# Mutating a nanobody against a Clostridium PilZ domain protein

The target, a PilZ domain protein from Clostridium: MEDAYSYLFNRDQKIRKDIRANERIKYNNHFKVIGINNKNCNYQVFGVDISVSGMGFLTEVQLEKGDLLEIVFRYKNVDIPAVLKIVHVNLCDKGFFVGARFIVLKDTYKKILKQR

The starting nanobody (VHH), 125 residues long: QVQLVESGGGSVQAGGSLRLSCAASGSTSSINSMGWFRQAPGKEREGVAALRRSDGSTYYADSVKGRFTVSLDNAKNTVYLQMNSLKPEDTALYYCAAGKFGFLLWKYGYPPDYWGQGTQVTVSA

The two are predicted to dock like this:
């Protein structure tokens, strides 16, 4: 028989395992935005965190949910090209905190992100 | 799906000119960048010129600036490469390429979504 603590612990570990591919880690580095909604641009934003599914970042640029960003970010000494889709925009002291999902990211780079 | 068909390749003496064409067909509304790559024997394929449909921005490799011009006929979904003042080092197989997003991603290792079969350009001394 399994007591309540063991049951809850095992369920929590399964939930953590199921979302581990989306675990957010600190990024704390700038990255380039080289396109917004199919127009070339040249912005630098401060990346806060990253997972295999997306990034959180700070910017003074007004963005909207659904915007597509063409980006290059550096991780483990590799420049990684990707496309983000904006999911959340929240006003904060230094502009906006933005949550975004990868809609283009090569599998080889997803593996690098997972190995931490 | 998109098909790209190049034409206009051939042989020319140094100092001459050629104009390459690449017609796109199929689901062309998804294409936002079109351009040209080349590969000489024994060398890696390199970007030559590109154009972004939505904002008209262009890119040229340093080795071709001032000599080559990329342009787009939106009505025909056709990109051109006008090549002037040709040099023997321009000899290569030239590929048309197209992508759904910006051509700057190609520089960082995200390849074009579509490729043509290539057309040979040979420049003799």
């Amino acid at each position: 028989m399994e007591d309540a603590y063991s049951y809850l612990f095992n369920r929590d570990q399964k939930i953590r395992k199921d979302i581990r591919a989306n675990e957010r880690i600190k990024y704390n580095n700038h990255f380039k935005v080289i396109g917004i909604n199919n127009k070339n641009c040249n912005y630098q934003v401060f990346g806060v965190d990253i997972s295999v599914s997306g990034m959180g970042f700070l910017t003074e640029v007004q963005l909207e949910k659904g915007d597509l960003l063409e980006i290059v970010f550096r991780y483990k000494n590799v420049d990684i090209p990707a496309v983000l889709k904006i999911v959340h925009v929240n006003l904060c002291d230094k502009g906006f905190f933005v949550g975004a999902r990868f809609i283009v990211l090569k599998d080889t780079y997803k593996k690098i992100l997972k190995q931490r | 799906q998109v098909q790209l068909v190049e034409s206009g390749g051939g042989s020319v003496q140094a100092g001459g000119s050629l104009r390459l064409s690449c017609a796109a067909s199929g689901s062309t509304s998804s294409i936002n960048s079109m351009g040209w790559f080349r590969q000489a024997p024994g060398k890696e394929r390199e970007g030559v010129a590109a154009l972004r449909r939505s904002d008209g921005s262009t890119y040229y490799a340093d080795s071709v600036k001032g000599r080559f011009t990329v342009s787009l006929d939106n009505a025909k979904n056709t990109v051109y490469l006008q090549m002037n003042s040709l040099k023997p080092e321009d000899t290569a197989l030239y590929y048309c390429a197209a992508g759904k997003f910006g051509f700057l991603l190609w520089k960082y290792g995200y390849p074009p979504d579509y490729w043509g079969q290539g057309t040979q350009v040979t420049v003799s001394a």

The site had two parts. A polar target loop, Asn38 to Asn40, met the nanobody's CDR1 and CDR2. Beside it, the target's strands presented a largely hydrophobic surface to CDR3, including Ile34, Val72, Pro81, Val83 and Val104, along with the acidic Glu70.

All structures and effects on binding here were computed, and none was measured. Each variant was compared with the parent, meaning the best design up to that point. Numbering runs sequentially along each chain and follows no antibody scheme.

## The Asn38 loop and the patch around Glu70

The first variant changed nanobody Asn32 to Tyr and Arg52 to Tyr, and the modelled interaction got much weaker. In the parent, both residues lay against target Asn38 and hydrogen bonded to its backbone. Arg52, in CDR2, also touched target Lys39, hydrogen bonded to Asn40 and formed a salt bridge with Glu70. Two bulky, neutral rings may have fitted this polar loop poorly, but the variant could not be placed reliably, so its contacts were unknown.

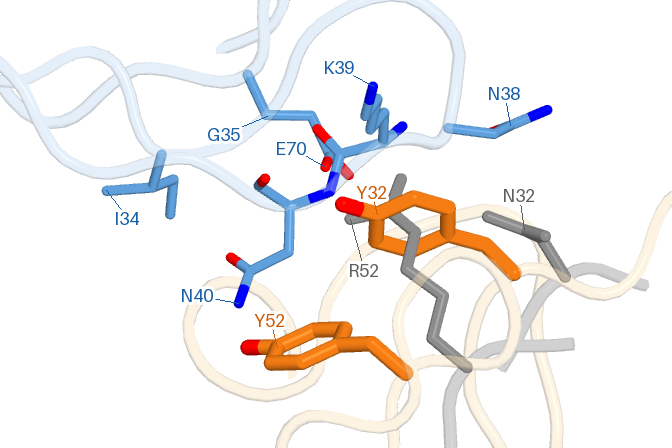
Asn32 to Tyr and Arg52 to Tyr near target Asn38, Lys39, Asn40 and Glu70, with old side chains in gray, new ones in orange and target residues in blue. The close-ups each come from a single predicted structure, whose polar contacts are dashed; some don't hold up in repeat predictions, and the text doesn't count them.

Mutating Phe101 to Glu and Phe103 to Gln in CDR3 also weakened the modelled interaction greatly. Phe101 had rested on target Glu70, Val83 and Val104, while Phe103 only grazed target Asn40. The new binding geometry was uncertain, though a carboxylate would be expected to sit badly among valines and next to another acid.

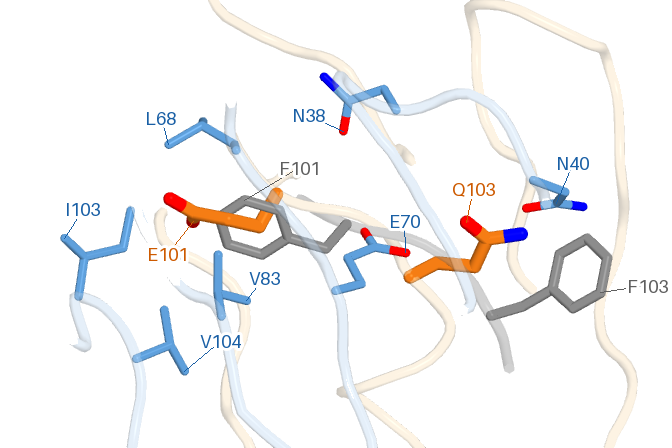
Phe101 to Glu and Phe103 to Gln, with target Asn40, Glu70, Val83 and Val104.

## The CDR3 aromatics along the target's strands

With Arg52 to Ser and Tyr108 to Met, the modelled interaction got weaker. Serine lacks the charge and length that let Arg52 reach both the target loop and Glu70. Tyr108, in CDR3, had covered target Val72 and Pro81, and methionine kept its hydrophobic character without the flat ring. Either loss could have mattered, and there was no dependable model of the complex to consult.

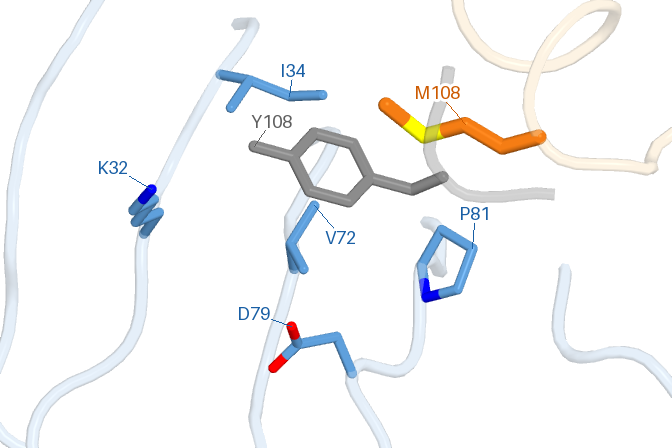
Tyr108 to Met, with target Ile34, Val72 and Pro81.

Asp55 to Asn together with Tyr108 to His left the modelled interaction much weaker. Asp55, in CDR2, had leaned on target Lys39 and hydrogen bonded to the backbone of Asn40. Asparagine kept the shape but gave up a negative charge beside that lysine, while histidine offered target Val72 and Pro81 a smaller, more polar ring. These were only possible causes, since the variant's position on the target was unresolved.

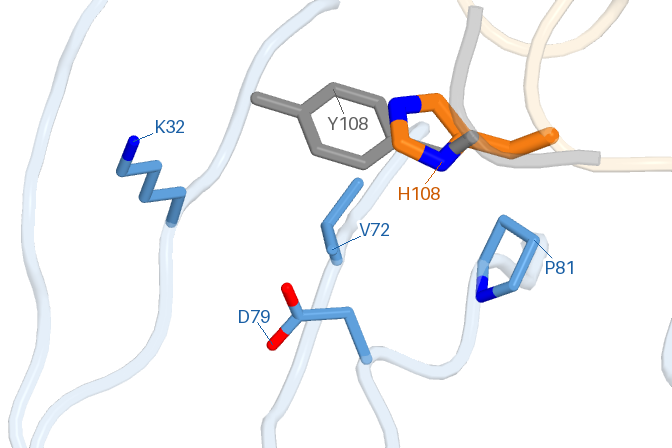
Tyr108 to His, with target Val72, Asp79 and Pro81.

The next variant carried Phe101 to Asn and Tyr108 to Arg, and the modelled interaction weakened sharply. No trustworthy arrangement emerged. Both mutations replaced rings that had covered nonpolar target residues with side chains that prefer water, which probably left less to gain from burying that surface.

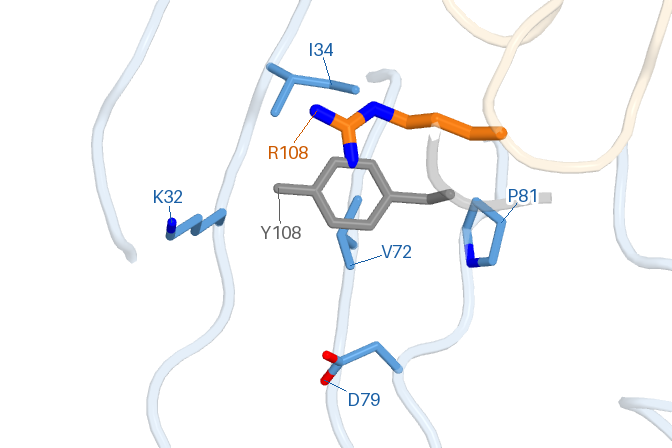
Tyr108 to Arg, with target Lys32, Val72, Asp79 and Pro81.

Phe101 to Leu and Tyr110 to Phe together produced a far weaker modelled interaction. Tyr110, also in CDR3, had lain across target Pro81 and Val104, and phenylalanine removed only its hydroxyl. Leucine kept position 101 hydrophobic but changed its shape. The parent's contacts did not readily explain so large a drop, and the variant's own could not be established.

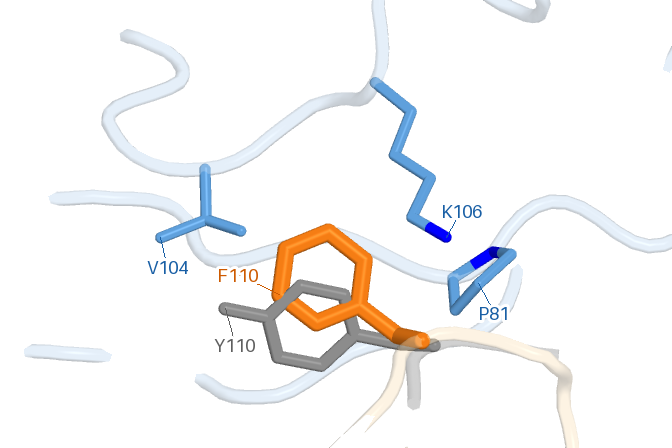
Tyr110 to Phe, with target Pro81, Val104 and Lys106.

When Tyr108 went to Glu and Tyr110 to Trp, the modelled interaction became weaker. The parent's tyrosines both touched target Pro81. Exchanging one for a charge and the other for a larger ring may have disturbed that shared packing, although the prediction was too uncertain to show it.

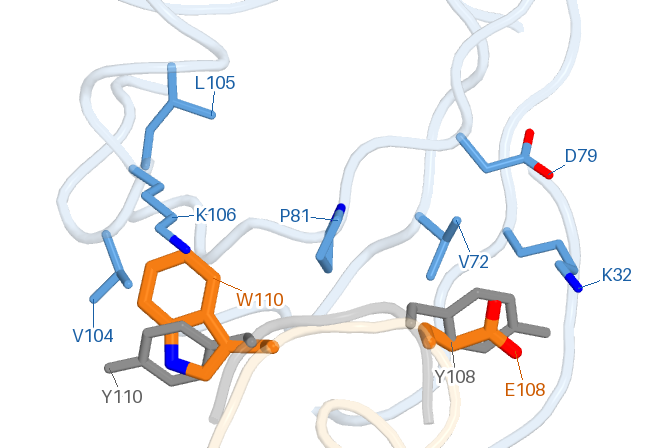
Tyr108 to Glu and Tyr110 to Trp, with target Val72, Asp79, Pro81 and Val104.

A weaker modelled interaction also followed Asn32 to Thr with Tyr108 to Phe. Threonine is shorter and branched, so it might have missed the hydrogen bond that Asn32 made to the backbone of target Asn38. Phenylalanine kept a ring for target Val72 and Pro81 but lacked the hydroxyl. The complex was again poorly defined, and neither mutation could be singled out.

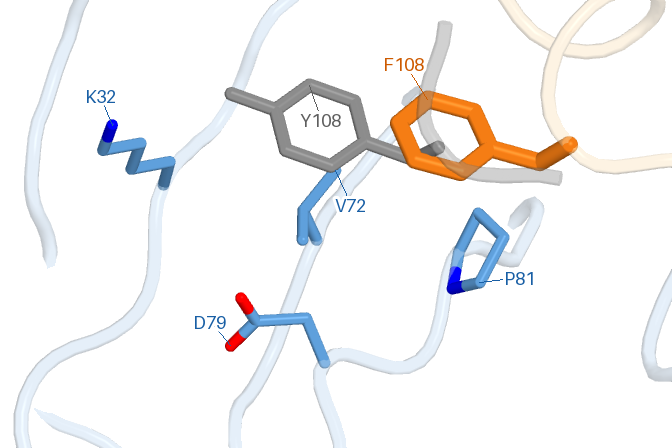
Tyr108 to Phe, with target Lys32, Val72 and Pro81.

Changing Phe101 to Ile and Tyr110 to Gly made the modelled interaction much weaker. Both rings had packed against target Val104. Isoleucine has a different, branched shape, and glycine has no side chain and loosens the backbone. Poorer coverage of the strands was a reasonable inference, with no settled binding mode to confirm it.

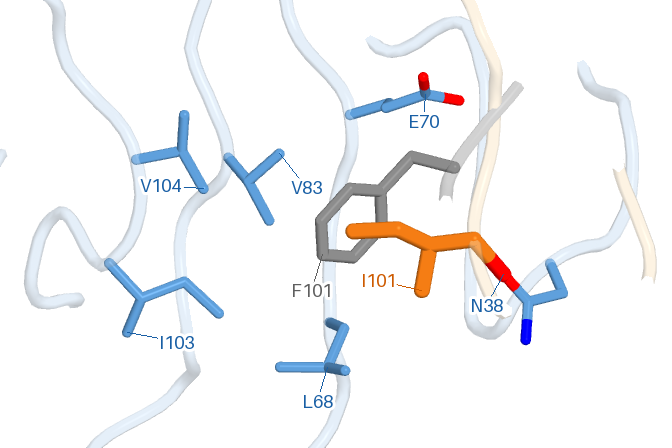
Phe101 to Ile, with target Glu70, Val83 and Val104.

The pair Leu104 to Tyr and Tyr110 to Asn weakened the modelled interaction by a wide margin. Nanobody Leu104 had sat against target Ile34, a simple aliphatic contact that a tyrosine might crowd. Asparagine offered little nonpolar surface to target Pro81 and Val104. Where the new side chains lay remained uncertain.

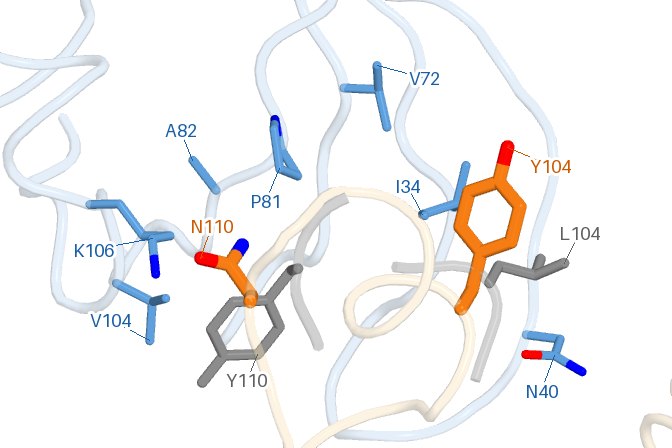
Leu104 to Tyr and Tyr110 to Asn, with target Ile34, Pro81 and Val104.

## Position 103 and its neighbours around Asn40

Arg52 to Tyr, this time with Phe103 to Ala, gave a much weaker modelled interaction and an unreliable placement. Phe103 had scarcely reached target Asn40, so losing the polar network of Arg52 looked like the larger disruption. The phenylalanine could also have supported the shape of CDR3, however, and the pairing did not separate these effects.

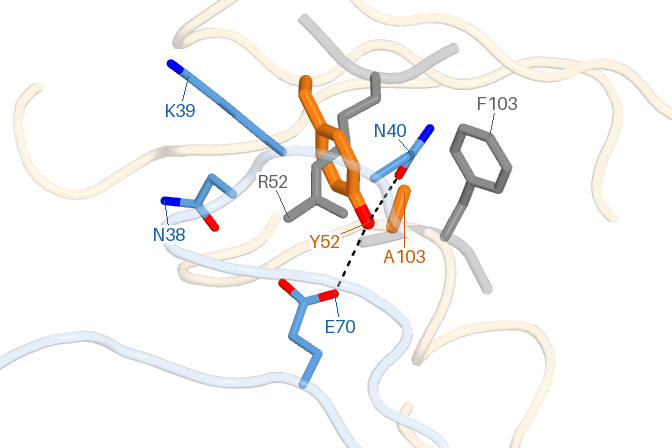
Arg52 to Tyr and Phe103 to Ala, with target Asn38, Lys39, Asn40 and Glu70.

With Phe103 to Leu and Leu105 to Gln, the modelled interaction was again much weaker. Leu105, in CDR3, had nestled among target Ile34, Glu70 and Pro81. A glutamine amide there could have lost contact with water without finding a partner, though the variant gave no firm structure to test that idea.

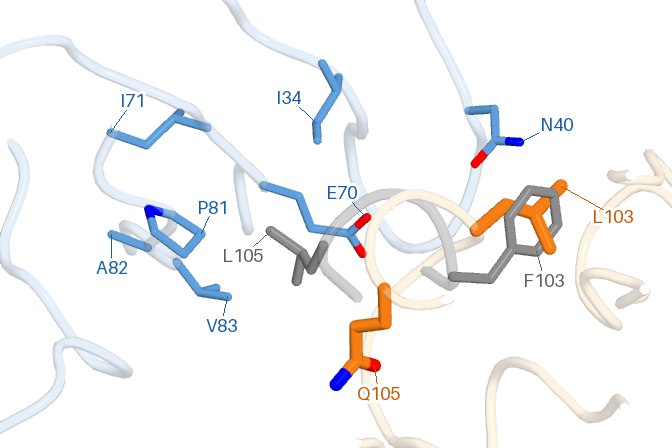
Leu105 to Gln and Phe103 to Leu, laid onto the parent's pose, with target Ile34, Asn40, Glu70 and Pro81.

Arg52 to His combined with Phe103 to Tyr left the modelled interaction about the same, and the parent was kept. His52 only brushed target Asn38 and Asn40, without the arginine's hydrogen bonds or salt bridge. Nanobody Ser54 lost its packing on target Asn38, and Asp55 lost its hold on Lys39 and the Asn40 backbone. Tyr103 hardly touched target Asn40, much like the phenylalanine. The contacts did not explain why these losses cost so little, but the salt bridge was evidently dispensable in this combination.

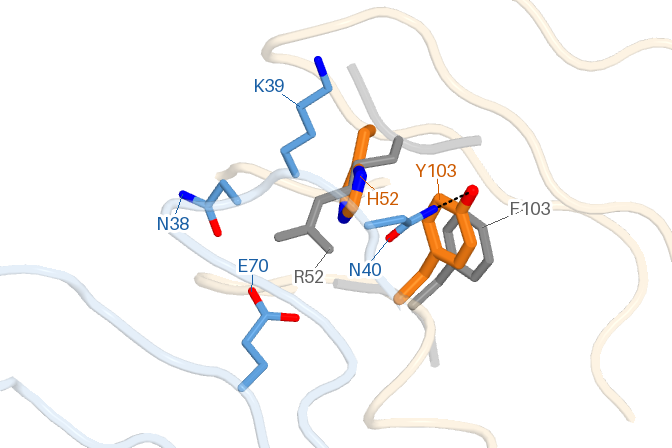
Arg52 to His and Phe103 to Tyr, with target Asn38, Lys39, Asn40 and Glu70.

Ser54 to Leu with Phe103 to Tyr made the modelled interaction much stronger, and this variant became the parent. In CDR2, Leu54 gave up the serine's hydrogen bond to the backbone of target Asn38 but packed against both Asn38 and Lys39. Tyr103 now hydrogen bonded to target Asn40, which a phenylalanine side chain cannot do. Arg52 was present this time and may have helped position the loop for that bond. Either mutation, or both, could have supplied the gain.

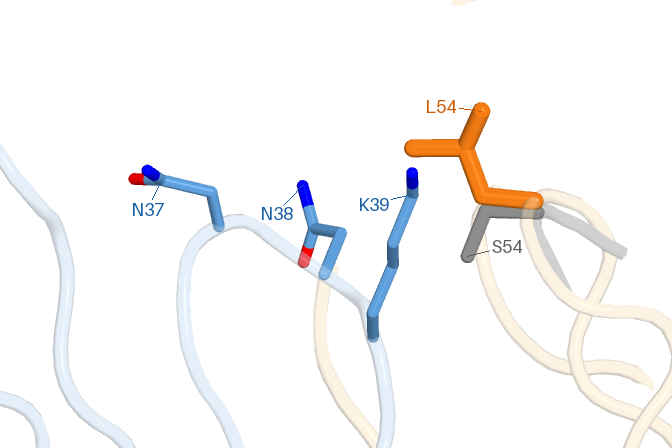
Ser54 to Leu, with target Asn37, Asn38 and Lys39.

## The Lys32 edge and the Val83 patch

On the parent carrying Leu54 and Tyr103, Asn32 to Ala and Tyr108 to Glu weakened the modelled interaction considerably. Ala32 still touched target Asn38, as the asparagine had. In this parent, Tyr108 hydrogen bonded to target Lys32 and packed on Ile34, Val72 and Pro81, whereas Glu108 kept only Val72 and Pro81 and made no salt bridge with the lysine.

Elsewhere, Arg52 gained packing on target Asn40, and Tyr110 gained hydrogen bonds to the backbone of Pro81 and Lys106, while Phe101 lost contact with Glu70. A charge on a nonpolar surface was a plausible cause of the drop, although the alanine may have contributed.

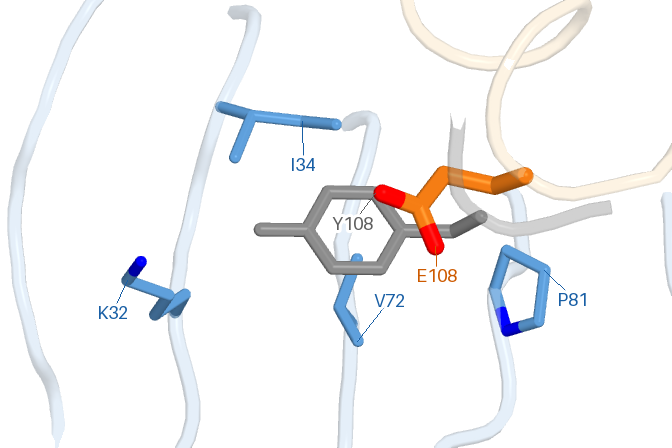
Tyr108 to Glu, with target Lys32, Ile34, Val72 and Pro81.

Leu54 to Ser together with Phe101 to Trp strengthened the modelled interaction, giving a new parent that retained Tyr103. The restored Ser54 traded packing on target Lys39 for its original hydrogen bond to the Asn38 backbone. Trp101 kept the phenylalanine's contacts with target Glu70, Val83 and Val104 and extended to Leu68 and Ile103. The larger ring appeared to suit this hydrophobic patch, but its effect was not separated from the serine's.

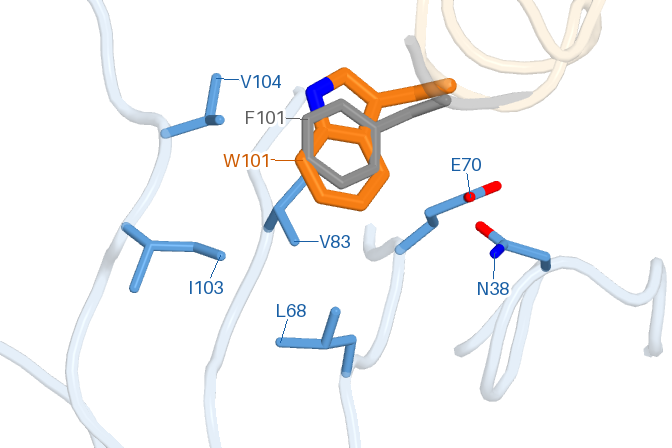
Phe101 to Trp, with target Leu68, Glu70, Val83, Ile103 and Val104.

Ser54 to Gly and Trp101 to Phe left the modelled interaction essentially unchanged, so the parent stayed. Gly54 made only glancing contact with target Asn38 and Lys39, and Phe101 no longer reached target Leu68 or Ile103. The contacts did not account for the tie. It suggested that neither Ser54 nor Trp101 was essential, and it drew attention to Tyr103, which this variant shared with both improved designs.

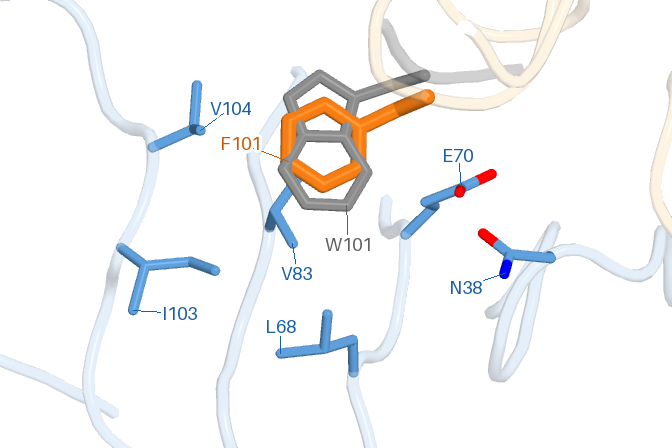
Trp101 to Phe, with target Leu68, Glu70, Val83, Ile103 and Val104.

## The whole interface

The best design overall: QVQLVESGGGSVQAGGSLRLSCAASGSTSSINSMGWFRQAPGKEREGVAALRRSDGSTYYADSVKGRFTVSLDNAKNTVYLQMNSLKPEDTALYYCAAGKWGYLLWKYGYPPDYWGQGTQVTVSA

It differed from the start only by Phe101 to Trp and Phe103 to Tyr, since position 54 had returned to serine. Its modelled interaction was much stronger than the starting nanobody's, and its interface was predicted with confidence.

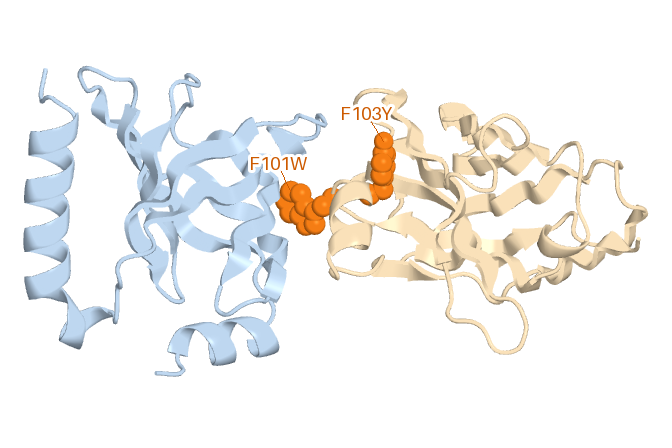
The final complex, with the target in pale blue, the nanobody in pale orange and the side chains that differ from the start as orange spheres.

At the target's Asn38 to Asn40 loop, the predictions favored hydrogen bonding partners: nanobody Asn32, Arg52, Asp55, Ser57 and Tyr103. Tyrosine at 103 appeared in every improved design, though it was never tested alone. Arg52 also paired with target Glu70, which the backbone of nanobody Gly102 hydrogen bonded to as well. Position 54 was tolerant, with serine, leucine and glycine all appearing in well-performing designs.

On the strands, the predictions favored hydrophobic coverage from CDR3. That meant tryptophan or phenylalanine at 101 over target Val83 and Val104, leucines at 104 and 105 against Ile34, Tyr108 on Val72 with a hydrogen bond to Lys32, and Tyr110 over Pro81 and Val104.

The predictions argued against charged or small polar residues on that surface, nonaromatic residues at 101, any tested replacement of Tyr108 or Tyr110, and tyrosine or serine at 52. Because every mutation came paired with another, these preferences were better supported as a pattern than at any single position.